# Substitutions in a minibinder against an actinomycete N-acetyltransferase

The target is an N-acetyltransferase from Actinomycetes, or possibly one domain of it.

Target sequence: MVTLDSWSEQDFTLLEGCNTPEMTAHLGGPETPAKLRERQQRYVENAFTGEMFVIVTDDGDRAGLVGYWEHTEAAEMVWETGWAILPEFQGRGLATAAVHEVAKVAAAAGRHSTLHAYPGVTNTASNALCRKAGFVLLGDRDFEYPKGHWMRCNDWCLELSAPRH

Starting binder sequence: SYEKLRNMTREERQEEVLEKGKEYLKELVEEVKKSGDEKKKEELKKIFRELYSDFRAMGDWEYYKMADVVLEYFYELE

Predicted structure:
Amino acid sequence: MVTLDSWSEQDFTLLEGCNTPEMTAHLGGPETPAKLRERQQRYVENAFTGEMFVIVTDDGDRAGLVGYWEHTEAAEMVWETGWAILPEFQGRGLATAAVHEVAKVAAAAGRHSTLHAYPGVTNTASNALCRKAGFVLLGDRDFEYPKGHWMRCNDWCLELSAPRH
Amino acid sequence: SYEKLRNMTREERQEEVLEKGKEYLKELVEEVKKSGDEKKKEELKKIFRELYSDFRAMGDWEYYKMADVVLEYFYELE
Repeated sequence: MVTLDSWSEQDFTLLEGCNTPEMTAHLGGPETPAKLRERQQRYVENAFTGEMFVIVTDDGDRAGLVGYWEHTEAAEMVWETGWAILPEFQGRGLATAAVHEVAKVAAAAGRHSTLHAYPGVTNTASNALCRKAGFVLLGDRDFEYPKGHWMRCNDWCLELSAPRH
Repeated sequence: SYEKLRNMTREERQEEVLEKGKEYLKELVEEVKKSGDEKKKEELKKIFRELYSDFRAMGDWEYYKMADVVLEYFYELE
């Protein structure tokens, strides 16, 4: 079981902990300290485009991050999700639980009916997680992030339901 | 104006929006809505989606802030 906390000024160390060569290999490598500070500022400010959360364990440990935000797919806007779990908390099912929790938040936000994840096709762990979490693979595509960095990603889709009536 | 914007390249649109900011986006939305032309509306929505995607891909905080503004005006067209 996990709880999602709003991102706060105190969570920069979580960004630092996720910014290792190993954890960012599928994203083009670690960000510079300046860019990491900008990312912290974005997460704290809660943009119109989405929300970022801290994953909190039953023991109160701040184990990772998960969020949702606007993404454009061809002719429409959809929700996109992404996550990271600190190494010492991996292998415990926390990311799967967190993705399910953020999917509920995205569904309650109400603008879009689908949640997508775009792990690189070679990111075995993230692709396995998407399948385990109930996402359906729609295919693959080229994905640019950050600017100038292109990679081949899978498009995993989860249909969002309104809370039960 | 909408017609001037539609004739710009993708990169020229980025530069124009960054230079002129929120007020320019507001004027574009008002012009297109006043026209009542559904084709212009759909074209402007497409341009705004492209701008949103481009600004988010740039990754710097200032571009993320402009991406937010573009998205707000995109939803005024919905």

All structures and effects on binding are computed rather than measured, and reflect how a predictive model judges each interface.

(1) Leu71→Pro alters helix 5 of the starting binder, which serves as the first template. The leucine rests against target Phe48, Thr49 and Glu70. The predicted effect on binding is neutral, and the substitution is not carried forward. Proline keeps the Phe48 and Thr49 contacts but loses Glu70. Elsewhere, binder Tyr75 gains packing against target His112, binder Trp61 loses target Glu45, and binder Asp60 no longer lies near the like charge of target Glu38. These gains and losses may roughly cancel.

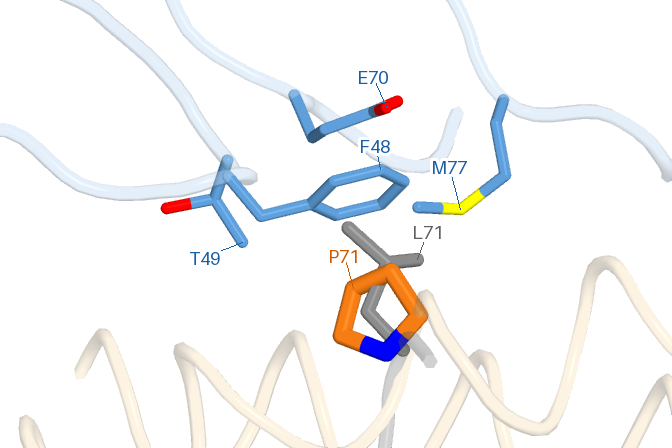
Leu71→Pro beside target Phe48, Thr49 and Glu70, with the old side chain in gray, the new one in orange and target residues in blue. Dashes in these pictures mark polar contacts in a single prediction; the text follows the consensus of the predictions, so the two can differ.

(2) Phe74→Tyr adds a hydroxyl to a helix 5 ring that lies against target Met77. This variant is predicted to bind far more loosely than the template and is set aside. It cannot be placed reliably on the target, so its contacts are unknown. A polar hydroxyl may be costly beside the nonpolar methionine.

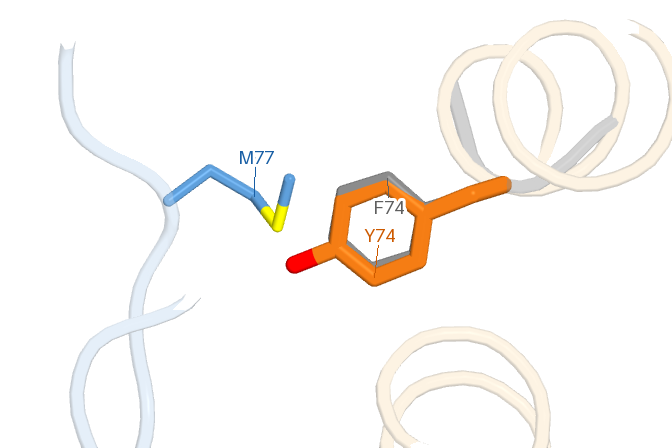
Phe74→Tyr, overlaid on the template's pose, beside target Met77.

(3) Arg56→Phe/Asp68→Met changes both helix 4, where Arg56 lies against target Trp69, and helix 5, where Asp68 touches target Ala47 and hydrogen-bonds to target Thr49. The pair is expected to leave the binder holding the target much less tightly, and the template stands. No dependable complex emerges. Methionine cannot reproduce the aspartate's hydrogen bond, and phenylalanine lacks arginine's charge, but neither substitution can be blamed alone.

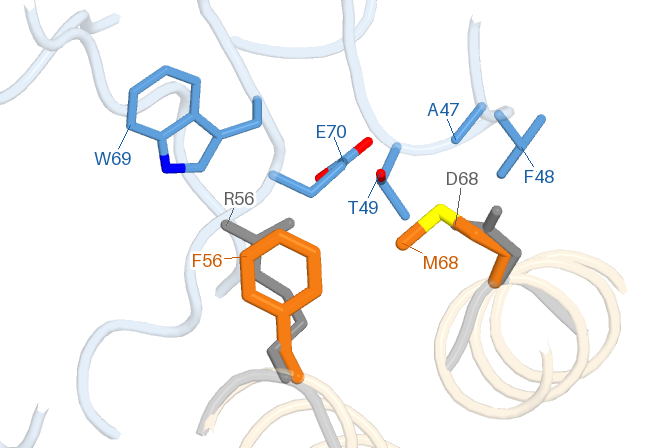
Arg56→Phe/Asp68→Met, overlaid on the template's pose, with target Ala47, Thr49 and Trp69.

(4) Arg56→Glu/Leu71→Met reverses the charge next to target Trp69 and lengthens the side chain that meets target Phe48, Thr49 and Glu70. The change is computed to reduce affinity greatly and is discarded. The binding geometry is uncertain. Glutamate may be a poor partner for an electron-rich tryptophan ring, although the methionine could also contribute.

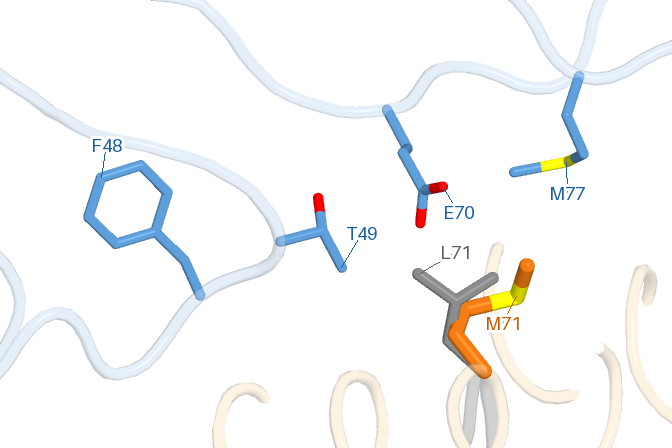
The Leu71→Met substitution among target Phe48, Thr49, Glu70 and Met77.

(5) Tyr64→Phe removes the hydroxyl from a helix 5 residue that leans on target Arg42. Under this substitution, predicted binding is far worse, so tyrosine stays. The model finds no convincing placement. The template's packing contact does not explain the loss, since the ring survives, but the result suggests a polar role for the hydroxyl.

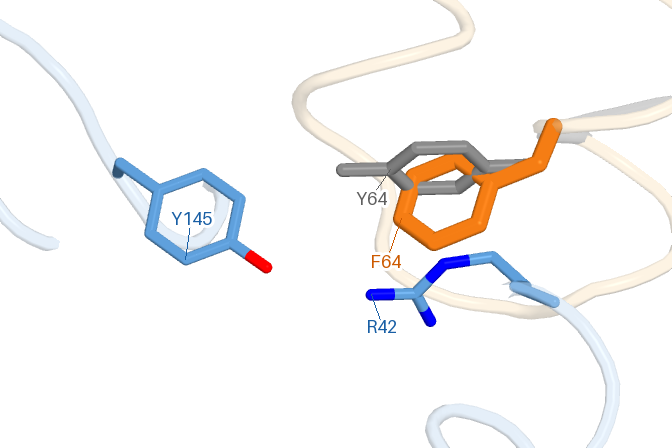
Tyr64→Phe, overlaid on the template's pose, near target Arg42 and Tyr145.

(6) Leu71→His puts a polar ring where leucine meets target Phe48, Thr49 and Glu70. With this change, the complex is expected to form much less readily, and leucine is retained. The new contacts cannot be assigned. Histidine may be harder to bury here than the aliphatic leucine or proline.

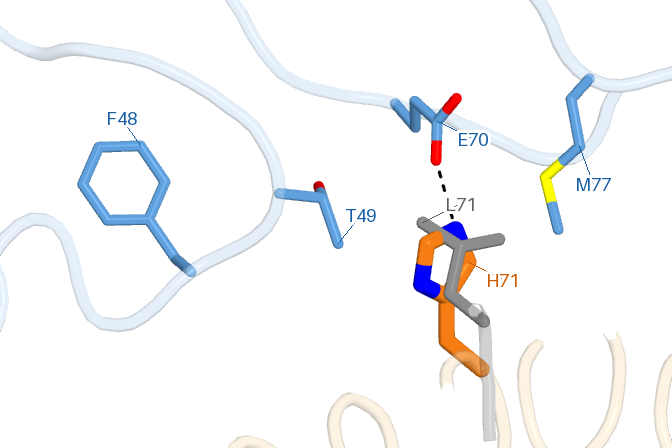
Leu71→His with target Phe48, Thr49, Glu70 and Met77.

(7) Leu71→Asn/Glu72→Lys replaces the same leucine with an amide and reverses the charge of its neighbor, which touches target Phe48. The computed effect is unfavorable for binding, and the pair is dropped. The bound arrangement is unresolved. A cost for polarity at binder position 71 would agree with the histidine variant, but the lysine's share cannot be separated.

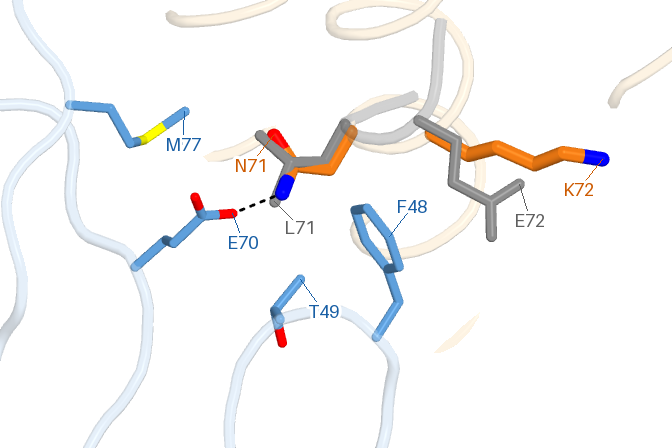
Leu71→Asn/Glu72→Lys near target Phe48, Thr49 and Glu70.

(8) Arg49→Phe exchanges a helix 4 side chain that runs along target Thr72, Ala75 and Met77. The model marks this variant as probably looser than the template, which is kept. No trustworthy pose is obtained. A rigid ring may be unable to follow this surface as the long, flexible arginine does.

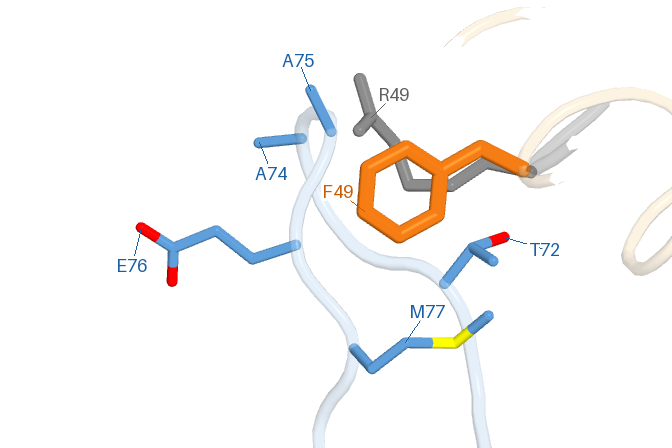
Arg49→Phe alongside target Thr72, Ala75, Glu76 and Met77.

(9) Arg56→Pro changes only the helix 4 residue that contacts target Trp69. By prediction, it leaves the binder attached far less tightly, and it is not adopted. The variant has no well-defined position on the target. Proline lacks arginine's reach toward the tryptophan and may also distort the helix.

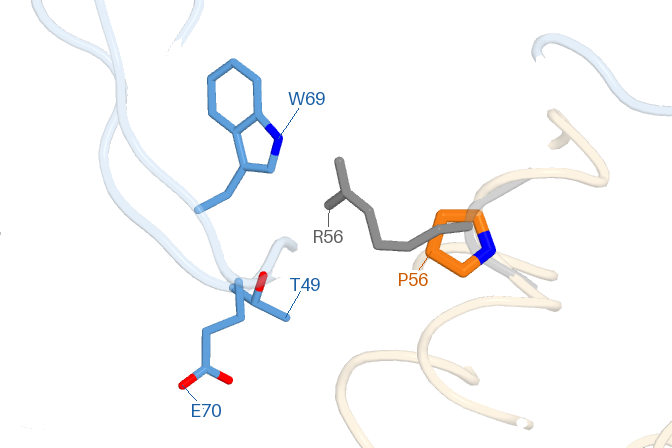
Arg56→Pro with target Thr49, Trp69 and Glu70.

(10) Met58→Pro falls at the end of helix 4, where methionine rests on target Lys147. In the modelled complex this is an affinity-neutral change, and the template is unchanged. Proline only grazes target Pro146 and Lys147. Binder Ala57 also loses its packing against target Lys147, as does binder Tyr75 against target Phe48. The methionine's contact therefore seems to contribute little.

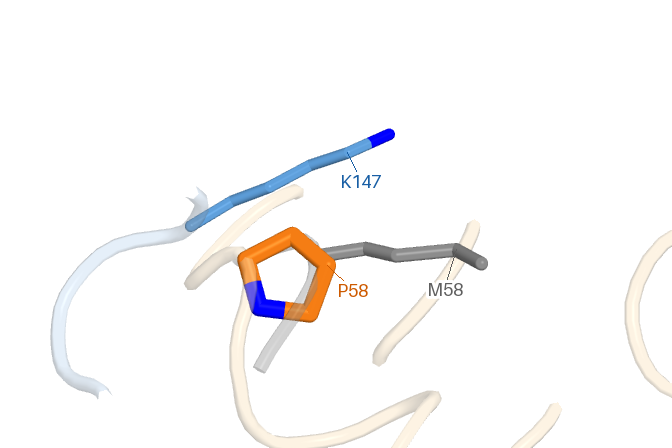
Met58→Pro next to target Lys147.

(11) Ser53→Gln lengthens a helix 4 side chain that scarcely reaches target Thr72. Under this substitution, predicted binding is better, and the variant becomes the template. Gln53 now packs against Thr72, while binder Ala57 loses its packing against target Lys147. The longer side chain probably fills a gap while remaining polar enough to suit a threonine neighbor.

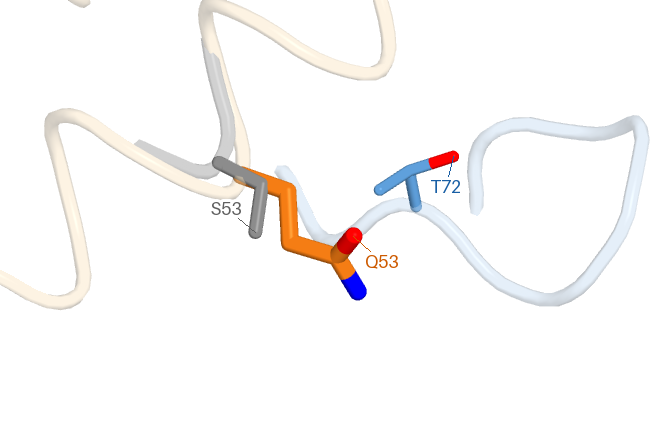
Ser53→Gln next to target Thr72.

(12) Arg56→Gly removes the side chain that lies against target Trp69. If the binder undergoes this change, its complex is predicted to form far less readily, so arginine remains. The model settles on no reliable arrangement. As with proline, lost tryptophan packing and a less stable helix are both plausible causes.

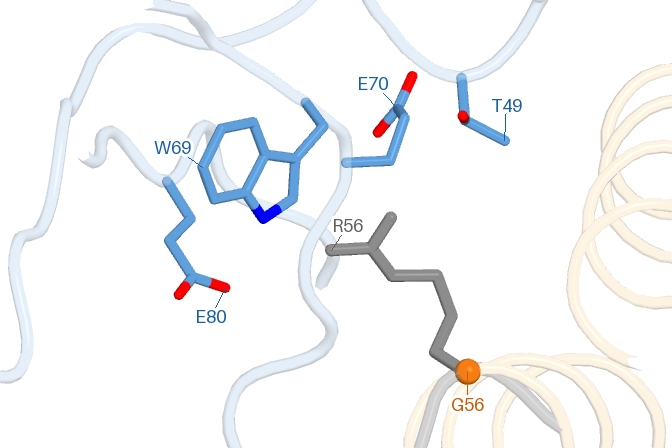
Arg56→Gly, overlaid on the template's pose, with target Thr49, Trp69, Glu70 and Glu80.

(13) Trp61→Tyr swaps aromatic residues in helix 5. The tryptophan covers Glu38, Gln41, Arg42 and Glu45 of the target, and its backbone hydrogen-bonds to Glu38. The predicted effect is favorable for binding, and Tyr61 joins Gln53 in the template. Tyrosine preserves those contacts and adds hydrogen bonds to target Gln41 and Glu45, while binder Leu71 gains contact with target Met77. A ring tipped with a hydroxyl seems to match this polar patch better than the bulkier indole.

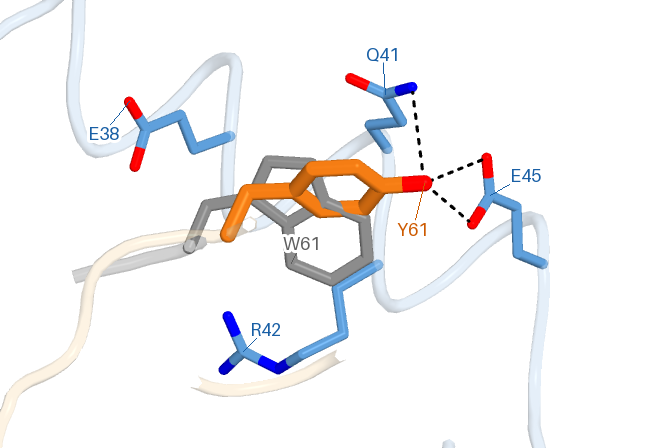
Trp61→Tyr among target Glu38, Gln41, Arg42 and Glu45.

(14) Ala57→Ile/Met58→Val places branched side chains at the end of helix 4. In the template, Ala57 shares a backbone-to-backbone hydrogen bond with target Lys147, and Met58 only brushes target Lys35 and Lys147. The variant is predicted to bind more tightly than the template, and both substitutions are carried forward. Ile57 keeps the hydrogen bond and packs against target Glu144, Tyr145 and Lys147, whereas Val58 makes only slight contact with Lys147. The backbone of binder Gly59 gains a hydrogen bond to target Lys35, and binder Tyr64 meets target Tyr145, although binder Arg56 now sits near the like charge of target Arg42. The added packing plausibly explains the gain, but neither substitution is tested alone.

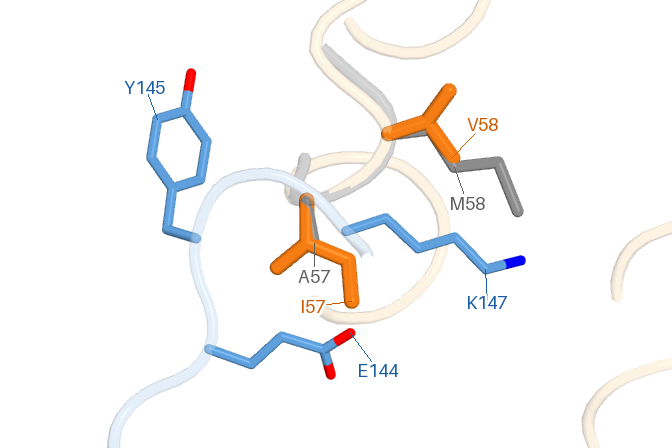
Ala57→Ile/Met58→Val beside target Glu144, Tyr145 and Lys147.

(15) Val58→Thr trades a methyl for a hydroxyl on a residue in glancing contact with target Lys147. This is expected to leave the binder holding the target much more weakly, and valine is kept. No credible complex is obtained, and so slight a contact does not explain so large a loss. Since methionine, proline and valine are all accommodated, the position may need nonpolar character more than a particular shape.

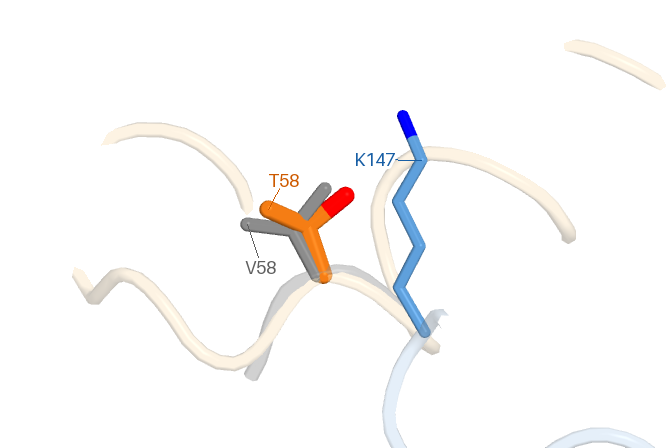
Val58→Thr, overlaid on the template's pose, next to target Lys147.

(16) Leu71→His recurs on the current template, where leucine contacts target Thr49, Glu70 and Met77. It is computed to be a strongly affinity-reducing change and is not retained. Its placement is again uncertain. The improvements elsewhere apparently cannot offset a polar ring at this position.

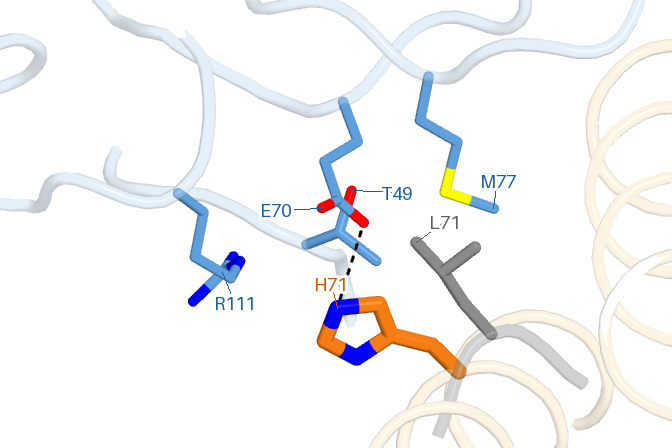
Leu71→His with target Thr49, Glu70, Met77 and Arg111.

The best design carries Ser53→Gln/Ala57→Ile/Met58→Val/Trp61→Tyr. It is predicted to bind far better than the starting binder, and its interface is modelled with confidence.

Final binder sequence: SYEKLRNMTREERQEEVLEKGKEYLKELVEEVKKSGDEKKKEELKKIFRELYQDFRIVGDYEYYKMADVVLEYFYELE

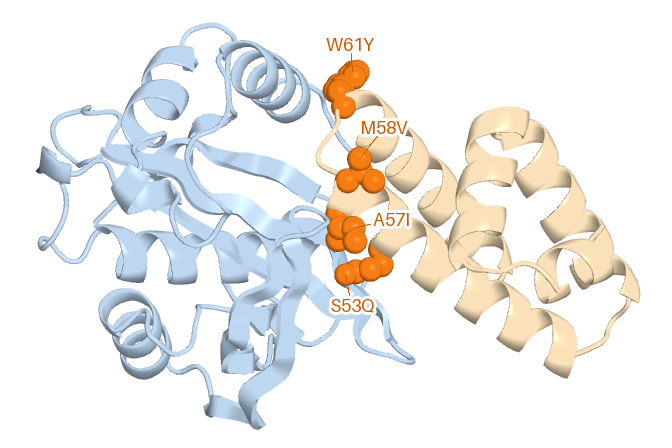
The whole final complex, with the target in pale blue, the binder in pale orange and the side chains that differ from the start as orange spheres.

The predictions favor a binder that engages this target through helices 4 and 5 and their connecting loop. In helix 4, they favor arginine at 49 along target Ala75 to Met77, glutamine at 53 to reach target Thr72, and arginine at 56 against target Trp69. The helix is best ended by a nonpolar pair, with Ile57 against target Glu144, Tyr145 and Lys147 and Val58 beside it. In helix 5, tyrosine suits positions 61 and 64, where it combines packing with hydrogen bonds: in the final model, Tyr61 bonds to target Gln41 and Glu45, and Tyr64 to target Tyr145. An aliphatic residue at 71 and phenylalanine at 74 suit the surface around target Met77.

Other modelled contacts are not tested individually. Binder Tyr52 and Tyr75 hydrogen-bond to target Glu70, and binder Asp68 to target Thr49, while binder Asp60 and Lys65 form salt bridges with target Lys35 and Glu45, respectively. The predictions argue against replacing binder Arg56, placing phenylalanine at 49, removing the hydroxyl at 64, or introducing polar groups at 58, 71 or 74.